This site on a CRM domain-containing protein from Thermoprotei poses a problem of mixed chemistry. One helix sets greasy valines among charged glutamates and an arginine, and beside it lie strands with backbone groups available for hydrogen bonding. A binder has to cover the nonpolar surface without stranding polar groups away from water. The structures and effects on binding described here are all computed estimates, and none has been measured.

Target sequence: MSSSVFQRKDIPVVNIGKKGLDEAVLEEIKNVLKARGIVKVKLLKNFREAYGLSPEEAAVVLSQRLSAEIVGVRGFVIVLKKTIRGH

The binder is a nanobody, which starts as: QVQLQESGGGLVQAGGSLRLSCAASGNTFSNYYVGWYRQAPGKERELVASILSSGFKTYADSVKGRFTISRDNAKNTVYLQMNSLKPEDTAVYYCAAVRILTEYDSGYRLRLYYYWGQGTQVTVSS

Modelled complex:
């Protein structure tokens, strides 16, 4: 079931490269989450080489910084969704 | 499961410094991602700093350059060194340990479980 989310092409993608998890990248992901509710974050080779973070570690940082829920992690792709707080 | 105890809070003048400590018992910090959060009256709890098991550190913009997170695995303790304190840093500071739960058989799902301390009050007077 959840593996189908990684194959969907209608989910917006944000790539993270050499600049890492800087404020501009975080703001871009935050804006996609506001607009679309869900985002694929792809950890590019140059990010992985520069930072040495596992995909799970990167997902934790993103979840913490963006207050976003992690849907899942497959390879170097992280799926995040907007946190929905009830009334 | 892990249990957390914060210490080091108190009253300090603006421009001063404090060092918060978060000691773990019941399990070891070396396998947890640890964060410091704070909550001022009437506001939502916010991330201040975190340190991953790899040693990677992240900070809220409002504290960059002033606060430093560090970990001493031998003492099973995480620290938050807070310098150049401002009145807007006044809050209850919480330590959190984060455990990752993965369900690879169920389509690569990943969940976070948070263990929280009781908090320590930091008050910065002008």
């Amino acid at each position: 079931m959840s593996s189908s989310v990684f194959q969907r092409k209608d989910i917006p993608v944000v790539n993270i490269g050499k600049k890492g998890l800087d404020e501009a990248v975080l703001e871009e992901i935050k804006n996609v989450l506001k607009a679309r509710g869900i985002v694929k974050v792809k950890l590019l080779k140059n990010f992985r080489e520069a930072y040495g973070l596992s995909p799970e570690e990167a997902a934790v940082v993103l979840s913490q910084r963006l207050s976003a829920e992690i849907v899942g992690v497959r390879g170097f792709v992280i799926v995040l969704k907007k946190t929905i707080r009830g009334h | 499961q892990v249990q957390l105890q914060e210490s080091g809070g108190g009253l300090v003048q603006a421009g001063g410094s404090l060092r918060l400590s978060c000691a773990a018992s019941g399990n070891t910090f070396s396998n947890y991602y640890v964060g410091w959060y704070r909550q001022a009256p009437g506001k939502e709890r916010e991330l201040v700093a975190s340190i991953l098991s790899s040693g990677f550190k992240t900070y809220a913009d409002s504290v960059k350059g002033r606060f430093t997170i560090s970990r001493d695995n031998a003492k099973n303790t995480v620290y938050l060194q807070m310098n150049s304190l401002k009145p807007e840093d006044t809050a209850v500071y919480y330590c959190a340990a984060v455990r990752i739960l993965t369900e690879y058989d169920s389509g690569y799902r990943l969940r976070l479980y948070y263990y929280w301390g009781q908090g320590t009050q930091v008050t910065v007077s002008s």

Both chains are numbered sequentially, without an antibody numbering scheme. Every mutation is in the nanobody, whose variable loops are called CDR1, CDR2 and CDR3. Each step modifies the current lead, which at first is the starting design.

Does Leu52→Gln + Phe56→Leu + Tyr108→Trp improve binding, or is it a liability?

Prediction: It is a major liability. In the lead, CDR2's Leu52 rests against target Glu57 and Val61, and Phe56 against target Tyr51, Leu53 and Val61. CDR3's Tyr108 lies on target Ser3 and Arg74, with a backbone hydrogen bond to Val73. The variant has no reliable pose, so blame cannot be assigned.

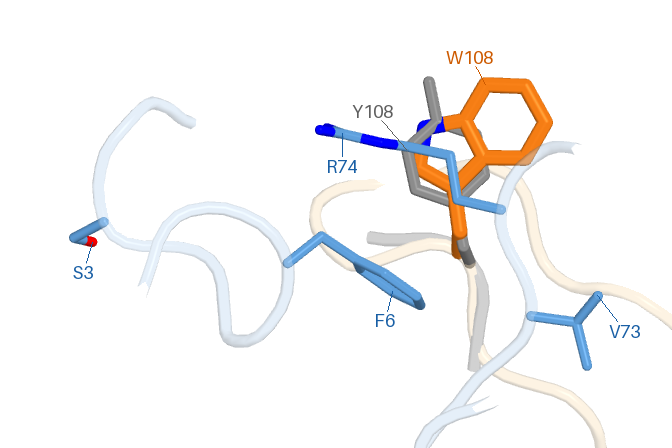
Tyr108→Trp near target Ser3, Phe6, Val73 and Arg74, with the old side chain gray, the new one orange and target residues blue. Here and below, any dashes link polar atoms that lie close in one sampled model; the text counts only contacts that most of the models share.

Before Tyr33→Phe + Phe56→Arg + Tyr114→Arg goes on an order sheet, does it hurt binding?

Prediction: Yes, severely. CDR1's Tyr33 normally meets target Glu57 and Val60, while CDR3's Tyr114 only grazes target Gln64. Arg56 would bring charge to a largely nonpolar patch, a plausible cost, but the complex is too uncertain to show new contacts.

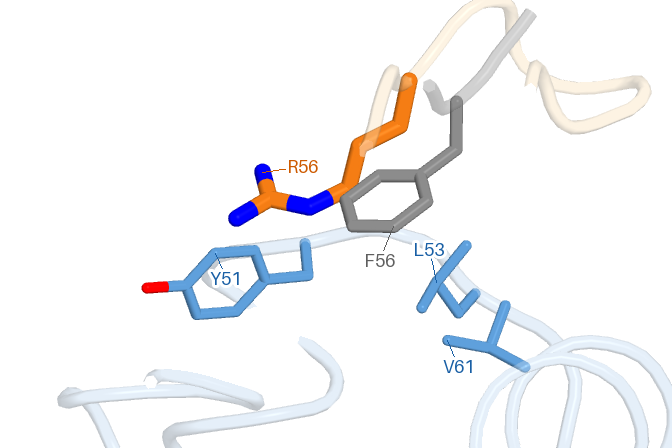
Phe56→Arg beside target Tyr51, Leu53 and Val61.

Does Phe56→Ile + Tyr104→Phe + Tyr108→Gln weaken binding?

Prediction: Yes, greatly. Tyr104 in CDR3 hardly reaches target Glu56, but the other mutations remove two rings that lie against the target. Their combined loss may explain why no convincing pose emerges.

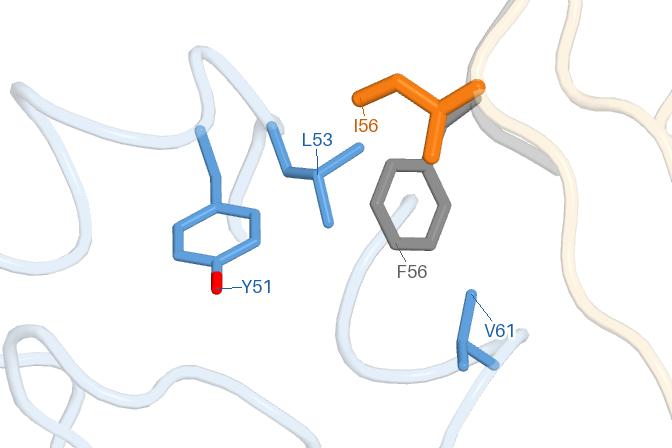
Phe56→Ile near target Tyr51, Leu53 and Val61, with the variant overlaid on the earlier design's pose.

Does the Tyr33→His + Tyr108→Ser + Arg109→Leu variant hold onto the target as well as before?

Prediction: Yes, about as well. His33 keeps target Val60 but gives up Glu57, and Ser108 merely brushes the residues that tyrosine engaged. Leu109 settles against target Met1, where arginine had only glancing contacts nearby. The binder also loses Thr58's hydrogen bond to target Arg65 and Lys64's salt bridge to target Glu23, though Lys64 escapes the like charge of Arg65. Gains and losses may cancel, and the lead stays.

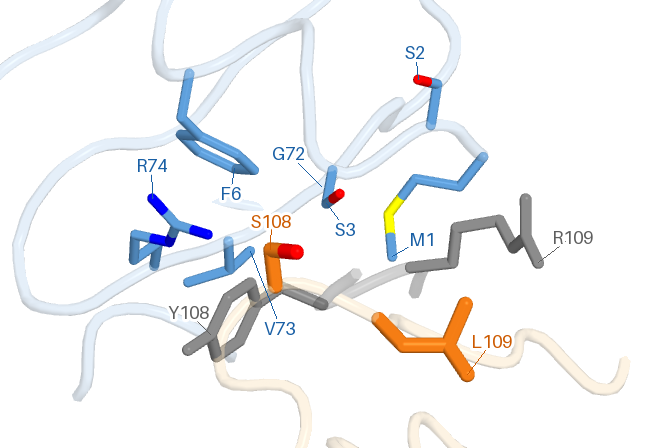
Tyr108→Ser + Arg109→Leu near target Met1, Ser3, Val73 and Arg74.

Is Tyr59→Leu + Leu110→Ile + Leu112→Phe an improvement or a liability?

Prediction: It is a liability. CDR2's Tyr59 scarcely meets target Arg65, whereas CDR3's Leu110 and Leu112 both cover target Ile70, with Leu110 also reaching Glu56 and Val73. The replacements are nonpolar too, so shape may matter, though there is no trustworthy pose to check.

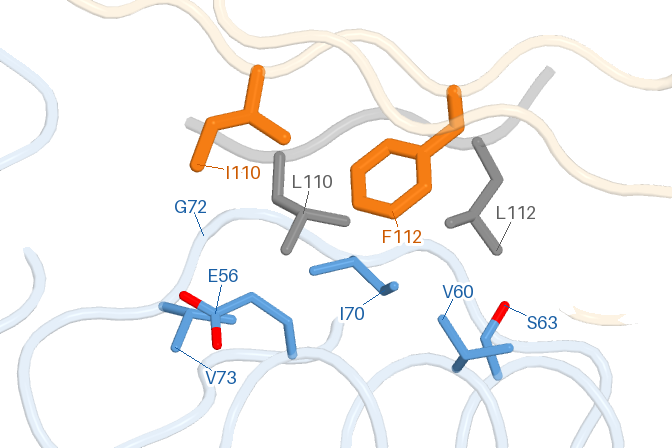
Leu110→Ile + Leu112→Phe near target Glu56, Ile70 and Val73, with the variant overlaid on the earlier design's pose.

Would ordering Thr58→Asp mean accepting poorer binding?

Prediction: No, it is essentially neutral. This CDR2 position trades a hydrogen bond to target Arg65 for packing and a salt bridge. Meanwhile, the framework's Asp61 and Lys64 lose their packing and salt bridge, respectively, with target Glu23. One ion pair seems to replace another, and the lead is unchanged.

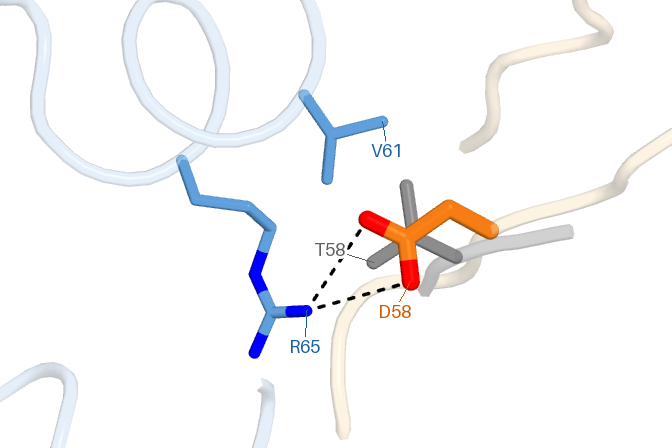
Thr58→Asp beside target Val61 and Arg65.

Does Thr58→Asp + Thr102→Arg + Ser106→Asp weaken binding?

Prediction: No, it strengthens it, and this becomes the current lead. Asp58 again pairs with target Arg65. In CDR3, Arg102 forms a salt bridge to target Glu56 where threonine had no steady partner, and Asp106 sits more firmly against target Ser2. Leu52 leaves target Val61, and Lys64's bridge to target Glu23 goes. Since Asp58 alone was neutral, the gain probably involves one or both CDR3 mutations.

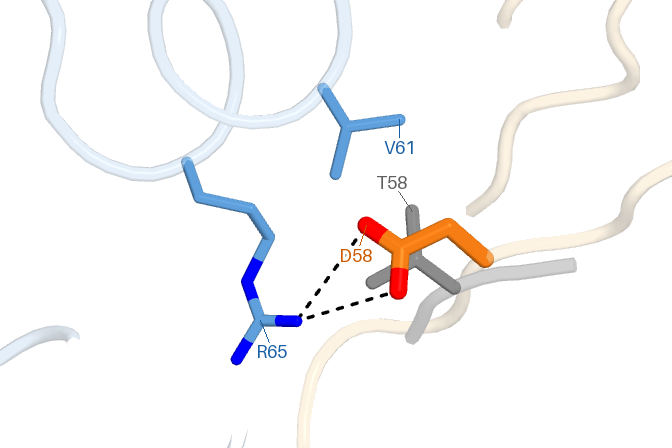
Thr58→Asp with target Val61 and Arg65.

Does the Leu52→Ile + Tyr108→Gly + Arg109→Ser variant keep its grip on the target?

Prediction: It holds on less well. Ile52 still meets target Glu57, and position 109 remains peripheral. Gly108 keeps the backbone bond to target Val73 but has no side chain to lay on Arg74. That loss could contribute, as could the disappearance of binder Ser54's hydrogen bond to target Glu57.

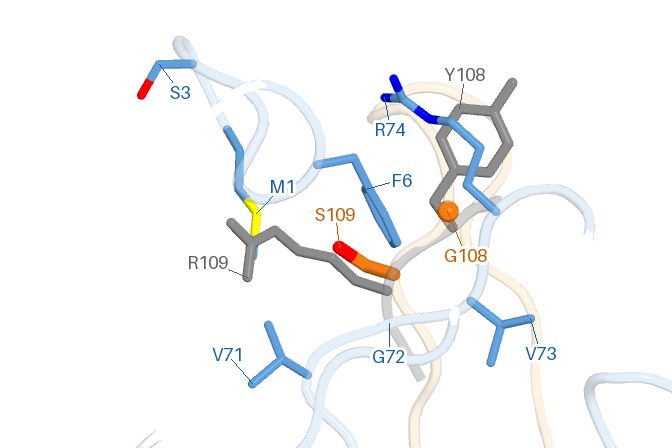
Tyr108→Gly + Arg109→Ser near target Val71, Gly72, Val73 and Arg74.

Does Arg109→Phe + Leu110→His help binding or hinder it?

Prediction: It hinders it badly. Phe109, like arginine, only skims target Val71 and Gly72. His110 touches target Glu56 and Val73 and hydrogen-bonds to the latter's backbone, but forfeits leucine's packing on Ile70 and backbone bond to Val71. A polar ring seems a poor substitute on this greasy strand, although the mutations are not tested separately.

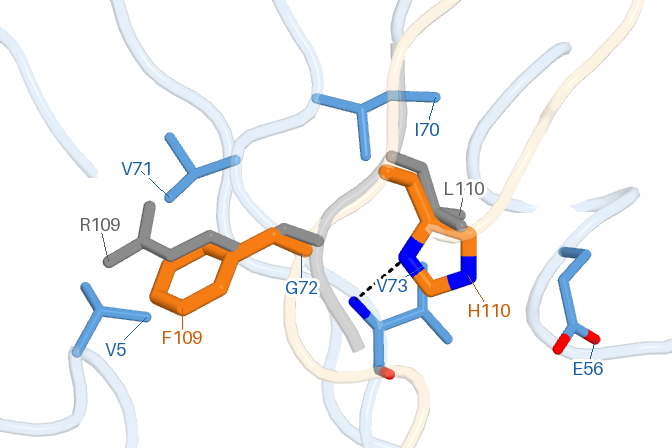
Arg109→Phe + Leu110→His near target Glu56, Ile70, Val71 and Val73.

Before anyone orders Ser54→Asn + Asp58→Gly + Tyr108→Arg, does it harm binding?

Prediction: Yes, binding suffers heavily. The mutations disturb CDR2's Ser54, which hydrogen-bonds to target Glu57, remove the salt bridge to target Arg65, and put a positive charge where tyrosine lay on target Arg74. Repulsion is conceivable, but no dependable pose supports a single cause.

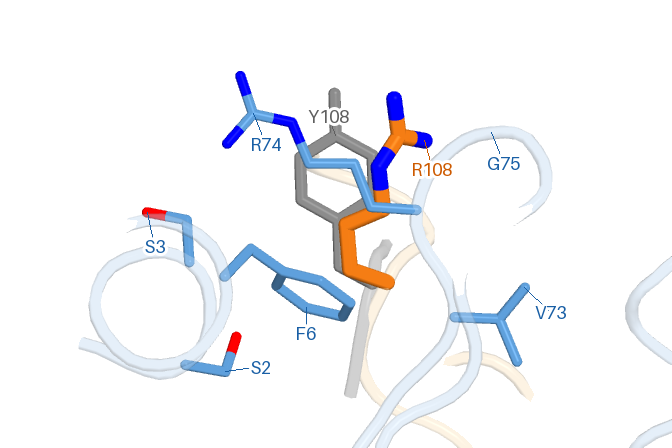
Tyr108→Arg near target Ser3, Phe6, Val73 and Arg74.

Does Asp58→Asn weaken binding?

Prediction: No, binding looks unaffected. Asparagine still lies against target Arg65 and offers a hydrogen bond in place of the salt bridge. A polar partner appears sufficient here, even without charge. The lead retains Asp58.

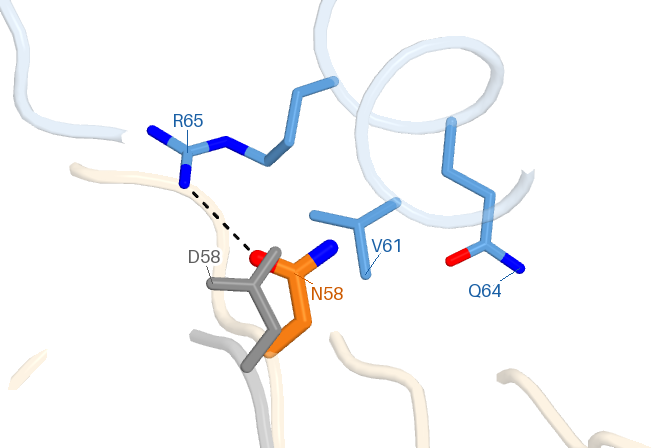
Asp58→Asn beside target Val61, Gln64 and Arg65.

Does the Tyr33→Arg + Ile100→Lys + Asp106→Glu variant hold on as well as the lead?

Prediction: No, far less well. Tyr33 and CDR3's Ile100 both cover target Val60, with Ile100 also touching Glu56, while Asp106 rests on target Ser2. Crowding two positive charges around a valine may be costly despite the nearby glutamates. The variant's own contacts are unresolved.

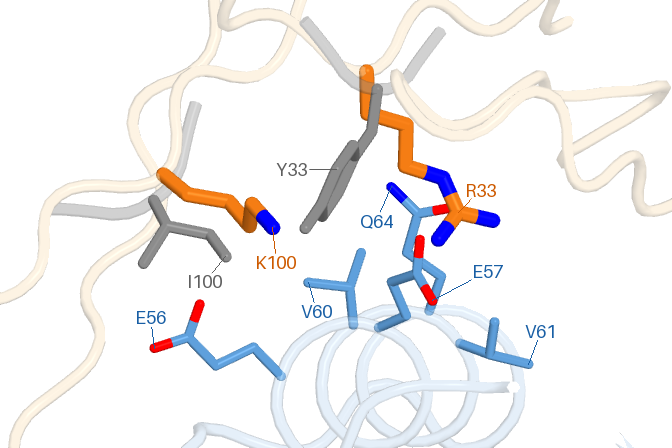
Tyr33→Arg + Ile100→Lys near target Glu56, Glu57 and Val60.

Is Asp58→Ala + Tyr108→Ser + Arg111→Ser an asset or a liability?

Prediction: It is a liability. Ala58 abandons target Arg65, Ser108 makes only faint contacts around target Val73 and Arg74, and CDR3's position 111 loses its light touch on target Ile70. The loop adapts, with Asp106 bridging to target Arg74 and Gly107 taking over the backbone bond to Val73, but apparently not enough.

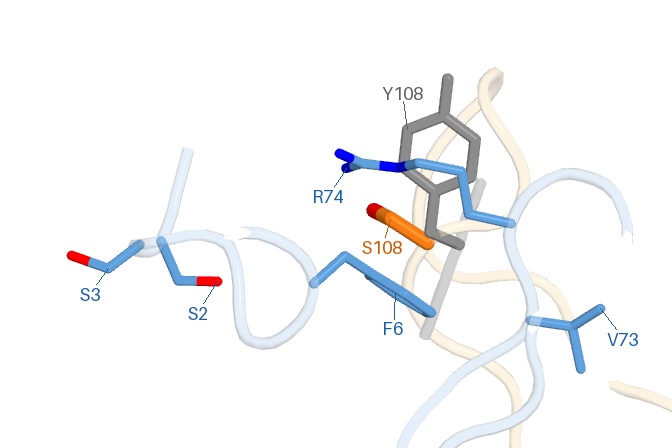
Tyr108→Ser near target Phe6, Val73 and Arg74.

Would an order for Phe56→Leu + Ile100→Asn + Tyr108→Gln bring poorer binding?

Prediction: Yes, much poorer. Three packing sites change together: Phe56 on target Leu53 and Val61, Ile100 on target Glu56 and Val60, and Tyr108 on target Arg74. Smaller or more polar replacements may cover too little, though no credible pose is found.

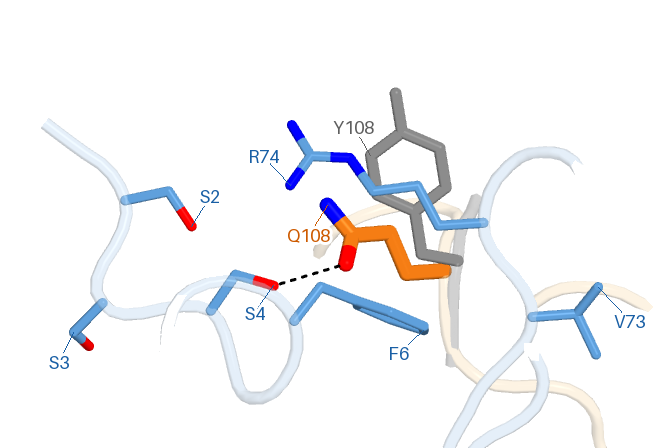
Tyr108→Gln near target Ser3, Phe6, Val73 and Arg74.

Does Tyr33→His weaken binding?

Prediction: No, it strengthens it, and His33 joins the lead. Both rings lie against target Val60, so the contacts do not explain the gain, although it belongs to this mutation alone.

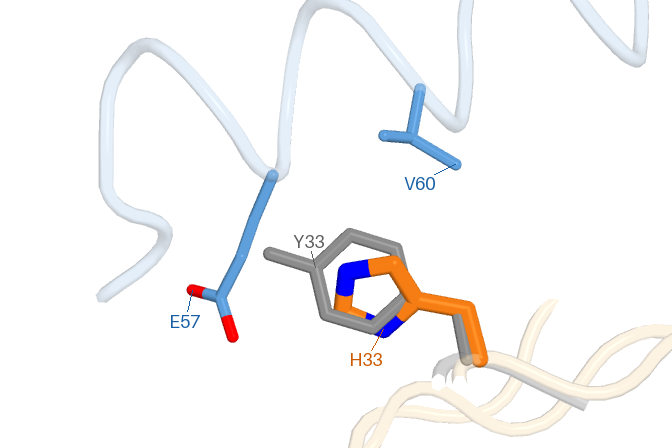
Tyr33→His beside target Glu57 and Val60.

Does the Ser50→Leu + Phe56→Ile + Arg109→Leu variant hold onto the target as well as before?

Prediction: Yes, and even better, making it the current lead. CDR2's Leu50 exchanges serine's hydrogen bond to target Gln64 for packing on Val61 and Gln64, while the framework's Tyr37 now touches and hydrogen-bonds to that glutamine. Ile56 keeps target Leu53 but loses Val61. Leu109 extends arginine's contact with target Ser2 to Ser3 and Val71, and Asp106 gains a hydrogen bond to target Ser3. The leucines' broader coverage is a plausible explanation, but neither is isolated.

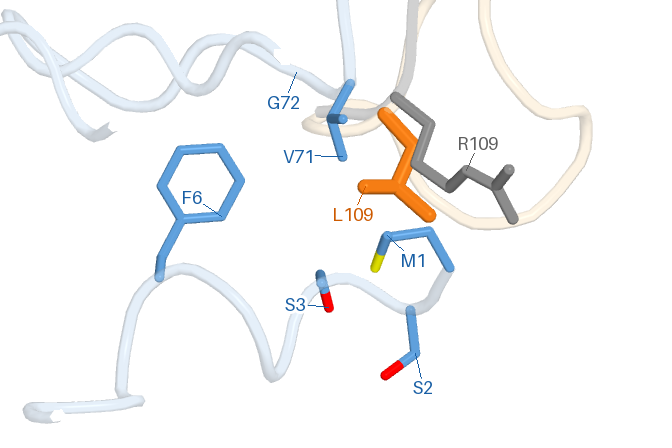
Arg109→Leu near target Ser2, Ser3 and Val71.

Does Tyr108→Ser improve binding, or is it a liability?

Prediction: It is a liability. Serine preserves the backbone bond to target Val73 and adds a hydrogen bond to Ser2, but loses the ring's packing on Ser3 and Arg74. That packing seems to be worth more. In the earlier neutral step containing Ser108, the accompanying His33 and Leu109 may have masked the cost.

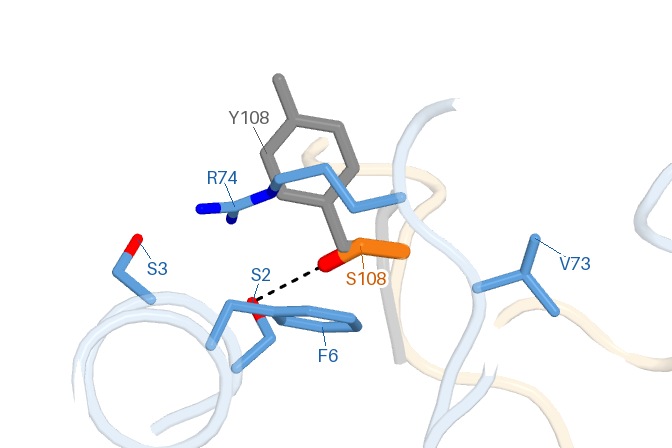
Tyr108→Ser near target Ser2, Ser3, Val73 and Arg74.

Before Ser54→Arg + Ile56→Phe goes on an order sheet, does it hurt binding?

Prediction: No, it helps, and the lead takes both mutations. Arg54 turns serine's hydrogen bond with target Glu57 into a salt bridge and also bonds to the backbone of target Gly52. The restored Phe56 spans target Leu21, Tyr51, Leu53 and Val61, where isoleucine reached only Leu53. Binder Leu52 regains target Val61, and binder Asp61 again touches target Glu23. Either mutation, or both, could be responsible.

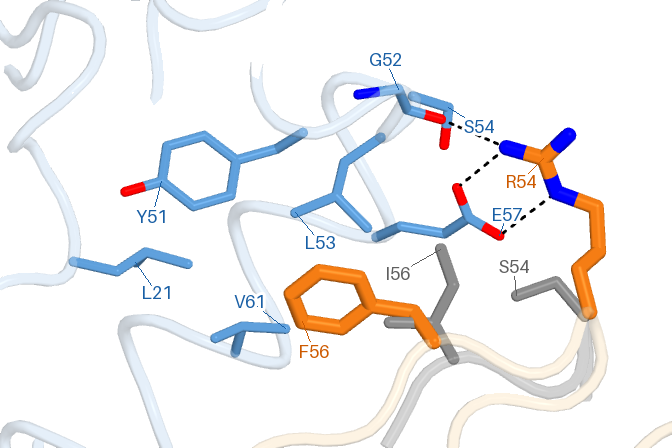
Ser54→Arg + Ile56→Phe near target Leu21, Tyr51, Gly52, Leu53, Glu57 and Val61.

This lead is the best design overall, with a confidently modelled interface and far better predicted binding than the start. It carries Tyr33→His + Ser50→Leu + Ser54→Arg + Thr58→Asp + Thr102→Arg + Ser106→Asp + Arg109→Leu.

Final sequence: QVQLQESGGGLVQAGGSLRLSCAASGNTFSNYHVGWYRQAPGKERELVALILSRGFKDYADSVKGRFTISRDNAKNTVYLQMNSLKPEDTAVYYCAAVRILREYDDGYLLRLYYYWGQGTQVTVSS

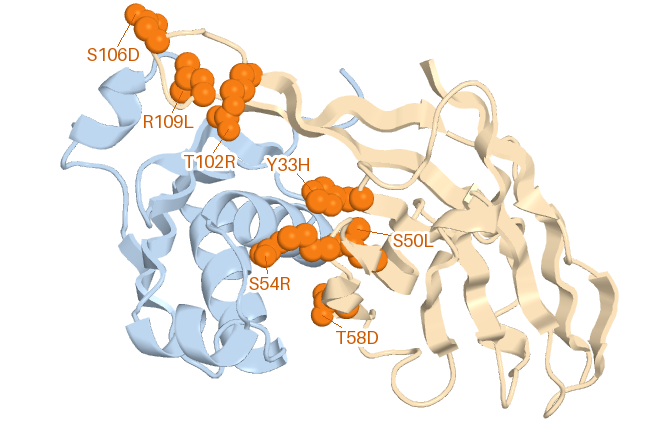
The final complex, with the target pale blue, the binder pale orange and side chains that differ from the start as orange spheres.

What does this target want from a binder? Along its helix, the predictions favor nonpolar cover: Leu50, Leu52 and Phe56 around target Val61, and Ile100 with His33 over target Val60. Around that cover they favor complementary polar groups, with Arg54 facing target Glu57, Arg102 facing target Glu56, and aspartate or asparagine at 58 facing target Arg65. Binder Tyr37 and Tyr114 supply hydrogen bonds to target Gln64.

Along the target's strands, the predictions favor a CDR3 that bonds backbone to backbone with Val71 and Val73. It lays Tyr108 on target Phe6 and Arg74, Leu109 on target Val71 and the N-terminus, and Leu110 and Leu112 on target Ile70.

They disfavor shrinking Tyr108 and, less certainly because the mutations come in groups, putting charged or polar side chains at 56, 100 or 110. An extra salt bridge or hydrogen bond is no guarantee of better predicted binding, especially when it comes at the expense of packing.